The target is a bacterial ABM domain-containing protein. Its site is a mostly helical surface with both hydrophobic and charged side chains, and the binder is an antibody Fv.

Target sequence: MTAGPLPPTAVIRVSRGNFDPVRFPEVQEMSVAISHYLIPAIKALPGLISYYVGTSPDGSGVHVSIWETEEHAQQMDRLKVMIEDARRDGVKVGVTFTPIVNYPIDWTI

Starting Fv: VH: QVQLQQSGPRLVRPSQTLSLTCAISGDSVTKTGSSWSWIRQSPSRGLEWLGRTFKALTKHDDYAVSVKSRITVNPDTSRNQFTLQLNSVTPEDTALYYCAREELDKFDFRFYFDYWGQGTLVTVSS VL: QSALTQPASVSGSPGQSITISCTGTSSDVGGLALVSWYQQHPDKAPKVLLYEASKRPSGVSSRFSGSKSGNTASLTISGLQAEDQADYHCSSFGSNQEWVFGGGTKLTVL

All structures and binding outcomes here are computed predictions, not experimental observations. Binder residues are marked VH or VL and numbered sequentially along each chain, not by an antibody scheme; unmarked residues are the target's. Each mutant is compared with the parent, the best design so far.

What do VH T58S and VH E102D together do to the strength of the complex?

Prediction: They strengthen it, and both are carried forward. In CDR-H2, VH Ser58 keeps the hydrogen bonds to Asp89 but loses threonine's packing against Arg88. In CDR-H3, the shorter VH Asp102 gives up glutamate's hydrogen bond and packing with His36, which now bonds to the VH Gly33 backbone. VH Leu104 gains contact with Ile39, and VH Phe109 with Lys43. This mutant alone cannot separate the two changes.

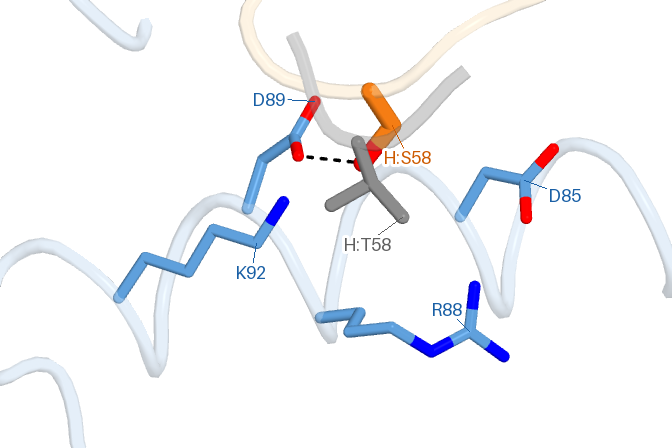
VH T58S near Asp85, Arg88, Asp89 and Lys92, with the old side chain gray, the new one orange and target residues blue. Throughout, dashed lines are the polar contacts of just the one model drawn; the description keeps to bonds found in a majority of the models.

Is binding preserved, improved or reduced following VH F54T and VL L34Q?

Prediction: Greatly reduced. In the parent, VH Phe54 lies against His36 and Tyr37, and VL Leu34 against Lys43. The mutant cannot be placed reliably on the target. Both changes swap hydrophobic packing surface for polar groups, so either could be responsible.

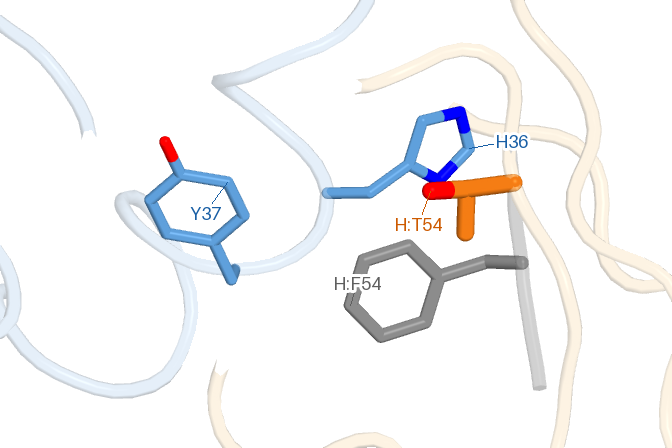
VH F54T beside His36 and Tyr37.

Is VH R52I affinity-enhancing, affinity-reducing or affinity-neutral?

Prediction: Strongly affinity-reducing. VH Arg52, in CDR-H2, hydrogen-bonds to the His36 backbone. Isoleucine's short, nonpolar side chain cannot do this, which may be why no dependable binding arrangement emerges.

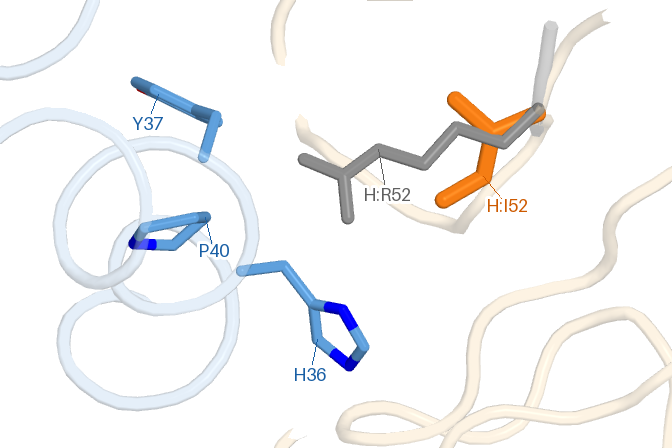
VH R52I with His36, Tyr37 and Pro40.

Should VH R52Y be avoided?

Prediction: Yes, binding drops. Tyrosine rests against His36 without bonding to its backbone, and the Fv shifts. New contacts form, including a hydrogen bond from the VH Ala56 backbone to Lys92, but VH Gly33 loses His36, VH Phe54 leaves Tyr37 and VH Leu57 leaves Met30. Ring packing seems a poor substitute for arginine's bond.

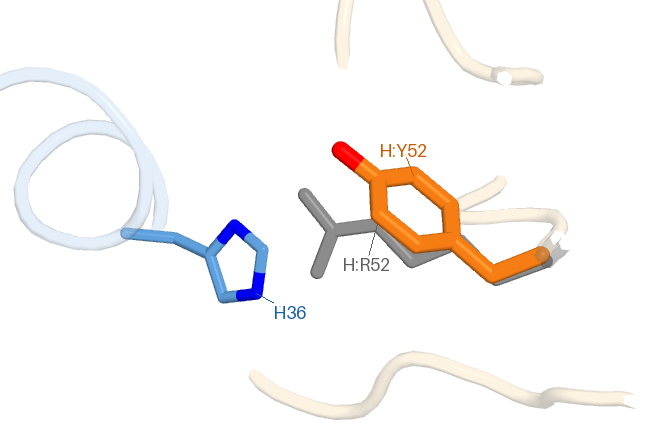
VH R52Y beside His36, with the parent laid onto the mutant's pose.

Is the effect of VH S58K on affinity positive, negative or null?

Prediction: Negative. VH Ser58 holds Asp89 through both backbone and hydroxyl. Lysine might seem a natural partner for that acid, but it is probably too long for such close geometry. The mutant's placement is too uncertain to confirm this.

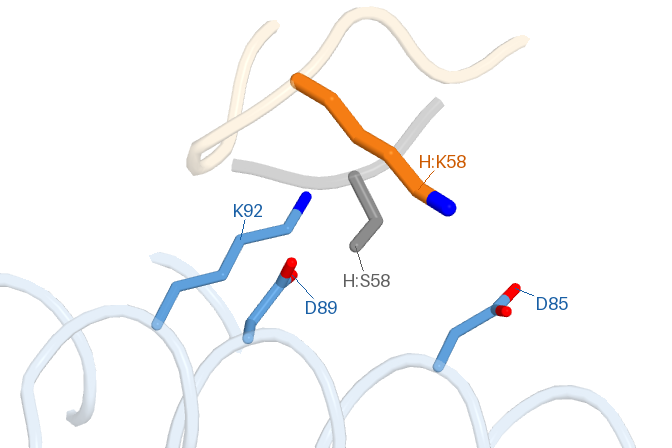
VH S58K with Asp85, Asp89 and Lys92.

What does VL S95F do to the strength of the complex?

Prediction: It weakens it greatly. VL Ser95, in CDR-L3, only grazes Ala44, and with phenylalanine the model finds no trustworthy complex. A light contact need not mean spare room, and the ring may crowd the target.

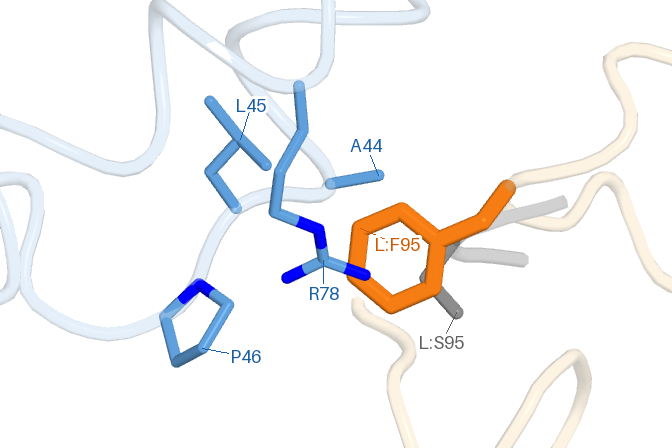
VL S95F near Ala44, Leu45, Pro46 and Arg78.

Do VH G33K and VL E52K leave binding preserved, improved or reduced?

Prediction: Sharply reduced. The parent's VH Gly33 backbone bonds to His36, while VL Glu52, in CDR-L2, forms a salt bridge with Lys43. How the mutant sits is unclear. Added bulk near His36, charge repulsion at Lys43, or both could explain the loss.

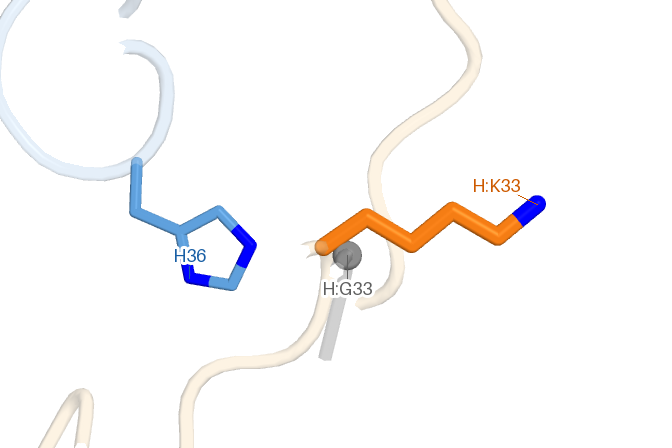
VH G33K beside His36, with the mutant laid onto the parent's pose.

Does VH S58T count as affinity-enhancing, affinity-reducing or affinity-neutral?

Prediction: Affinity-enhancing, and this mutant becomes the parent. The restored threonine keeps the bonds to Asp89 and adds one to Lys92. VH Thr32 now bonds to Glu29 and takes over from VH Gly33 at His36, while VH Leu104 loses Ile39. Only VH E102D now differs from the start, so it evidently accounts for the first mutant's gain, perhaps by letting the loops settle around His36.

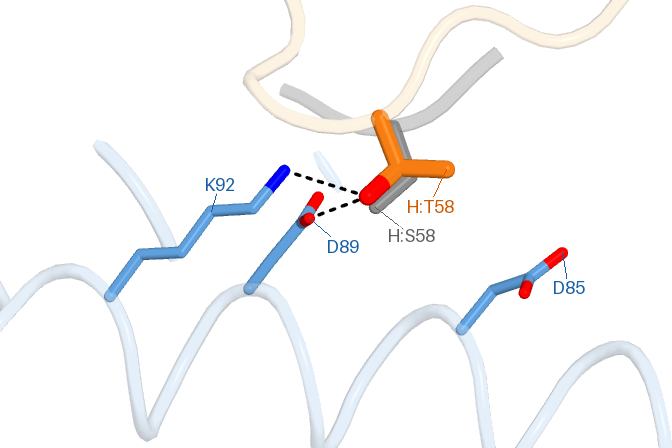
VH S58T with Asp85, Asp89 and Lys92.

Is VH F54W a change to avoid?

Prediction: Yes, binding falls steeply. VH Phe54 fits against His36 and Tyr37, whereas tryptophan yields no reliable placement. Being aromatic is apparently not enough, and the larger ring system may not fit.

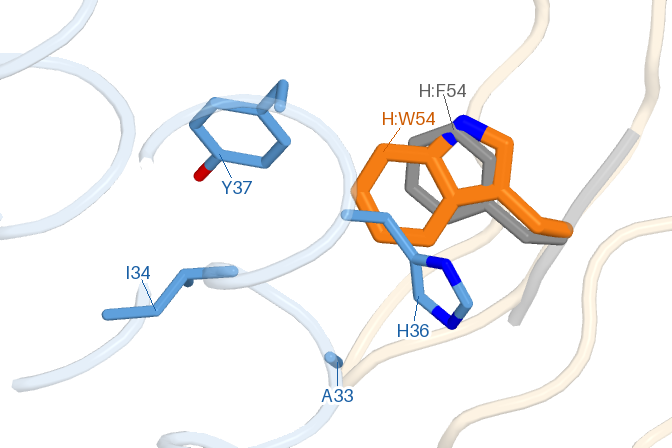
VH F54W with Ala33, Ile34, His36 and Tyr37, the mutant laid onto the parent's pose.

Does VH R52K have a positive, negative or null effect on affinity?

Prediction: Negative. Lysine keeps the charge but only brushes His36, losing the bond to its backbone. VH Thr32 loses its bond to His36 too. Taken with isoleucine and tyrosine, this suggests that the position needs arginine's reach and hydrogen-bonding guanidinium group.

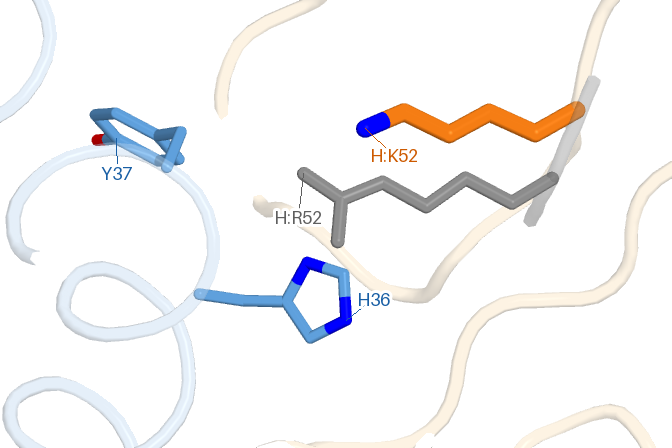
VH R52K beside His36 and Tyr37.

How does VH H60I affect the strength of the complex?

Prediction: It weakens it considerably. VH His60, in CDR-H2, touches Tyr37 and Asp85. Isoleucine retains only Tyr37, and VH Leu104 loses contact with Ser35. A flat, polar ring probably suits a spot between an aromatic and an acid better than a branched hydrocarbon does.

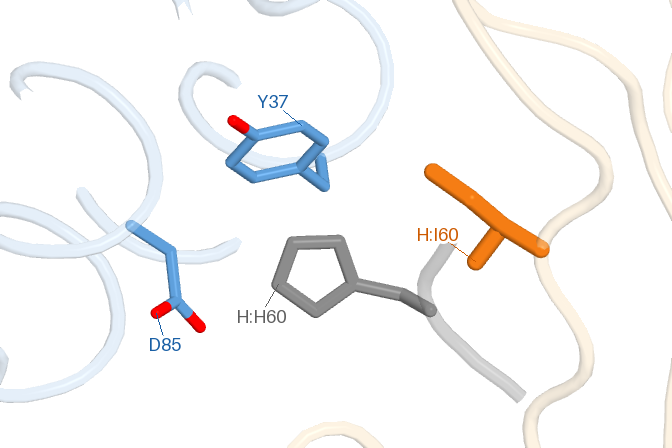
VH H60I with Tyr37 and Asp85.

Is binding preserved, improved or reduced following VH K59W?

Prediction: Greatly improved, and the change is kept. VH Lys59, in CDR-H2, has no lasting target contact, but VH Trp59 hydrogen-bonds to Arg88 through its backbone. The Fv shifts: VH Thr58 and VH His60 also bond to Arg88, and VH Ala56 meets Tyr37, while VH Thr32 lets go of Glu29 and Val32. The indole itself shows no target contact, so it may act indirectly by repositioning the loop. Removing a positive charge near Arg88 could also help.

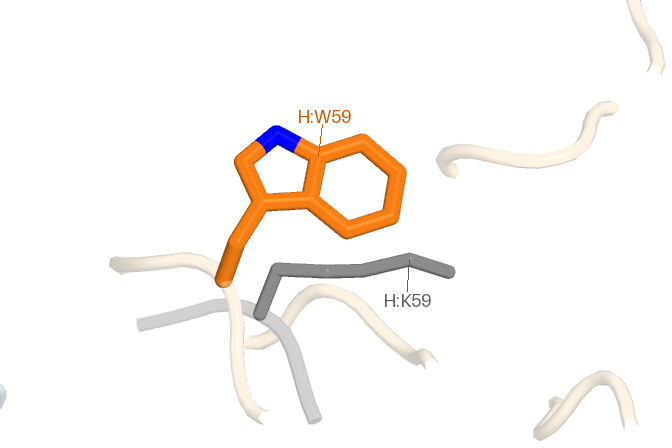
VH K59W, with no target residue close enough to be drawn.

Are VL S27Y and VL S95T together affinity-enhancing, affinity-reducing or affinity-neutral?

Prediction: Affinity-reducing. In CDR-L1, VL Tyr27 packs against Pro46, which serine only skims. VL Ser95 now rests on Ala44 and Leu45 in the parent, and threonine adds Leu79. VH gains contacts with His36 and Asp85, but framework residue VH Asp62 loses its salt bridge to Lys80. That loss may matter, though the contacts do not clearly explain the result.

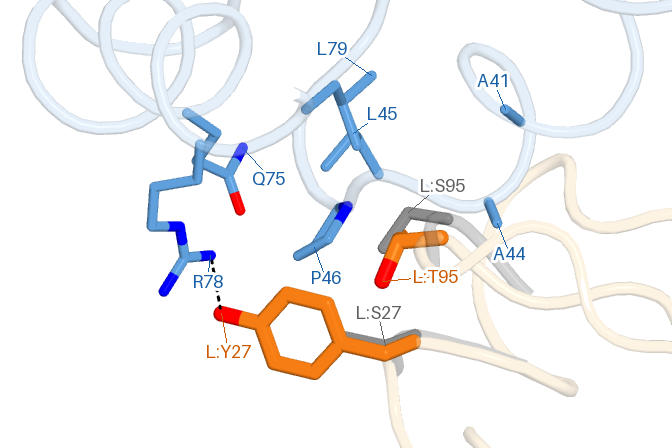
VL S27Y and VL S95T among target residues including Ala44, Leu45, Pro46 and Leu79.

Should VL S95T on its own be avoided?

Prediction: Yes, binding drops sharply. Threonine keeps Leu45 but loses Ala44. Elsewhere, VH gains contacts with His36, yet VH Thr58 loses its hydrogen bond to Arg88 and its backbone bond to Asp89. The extra methyl group may disturb the fit across the interface. The milder loss in the previous mutant suggests that VL S27Y partly compensates.

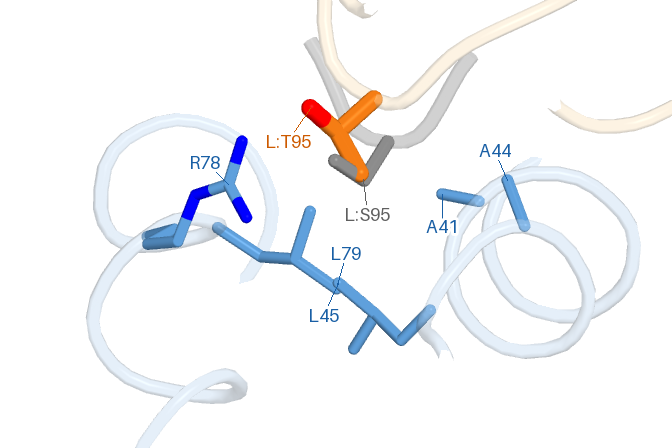
VL S95T with Ala41, Ala44, Leu45, Arg78 and Leu79.

The best design carries VH K59W and VH E102D, with VH Thr58 as at the start. Its interface is modelled with confidence, and it is predicted to bind far better than the starting Fv.

Final Fv: VH: QVQLQQSGPRLVRPSQTLSLTCAISGDSVTKTGSSWSWIRQSPSRGLEWLGRTFKALTWHDDYAVSVKSRITVNPDTSRNQFTLQLNSVTPEDTALYYCARDELDKFDFRFYFDYWGQGTLVTVSS VL: QSALTQPASVSGSPGQSITISCTGTSSDVGGLALVSWYQQHPDKAPKVLLYEASKRPSGVSSRFSGSKSGNTASLTISGLQAEDQADYHCSSFGSNQEWVFGGGTKLTVL

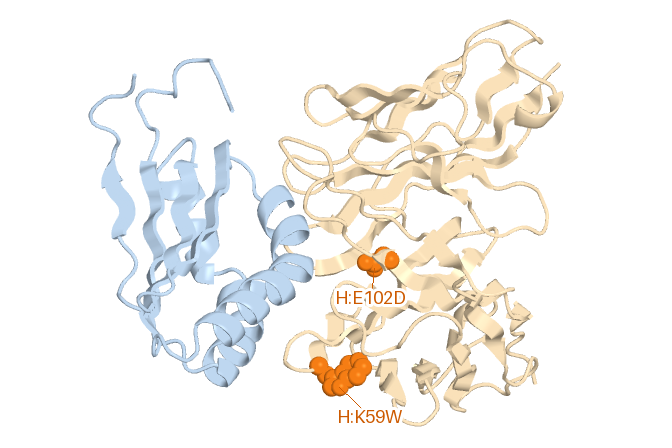
The final complex, with the target pale blue, the binder pale orange and the side chains that differ from the start as orange spheres.

The predictions favor a binder whose CDR-H2 hydrogen-bonds to Arg88 and Asp89, using threonine at VH 58 and histidine at VH 60, with tryptophan between them. They favor phenylalanine at VH 54 against Tyr37, the shorter acid at VH 102, and arginine at VH 52, although that arginine shows no direct contact in the final complex. Small serine suits VL 95 beside Ala44 and Leu45. Hydrophobic VH Leu104, VH Phe109, VH Phe111, VL Leu34 and VL Phe93 cover the Ile39 and Pro40 patch, though none is varied alone.

The predictions disfavor extra bulk at VH 54 or VL 95, lysine at VH 58, isoleucine at VH 60, and even a charge-preserving replacement of VH Arg52. On the evidence of paired changes only, they also disfavor polar residues at VH 54 and VL 34, and lysines at VH 33 and VL 52.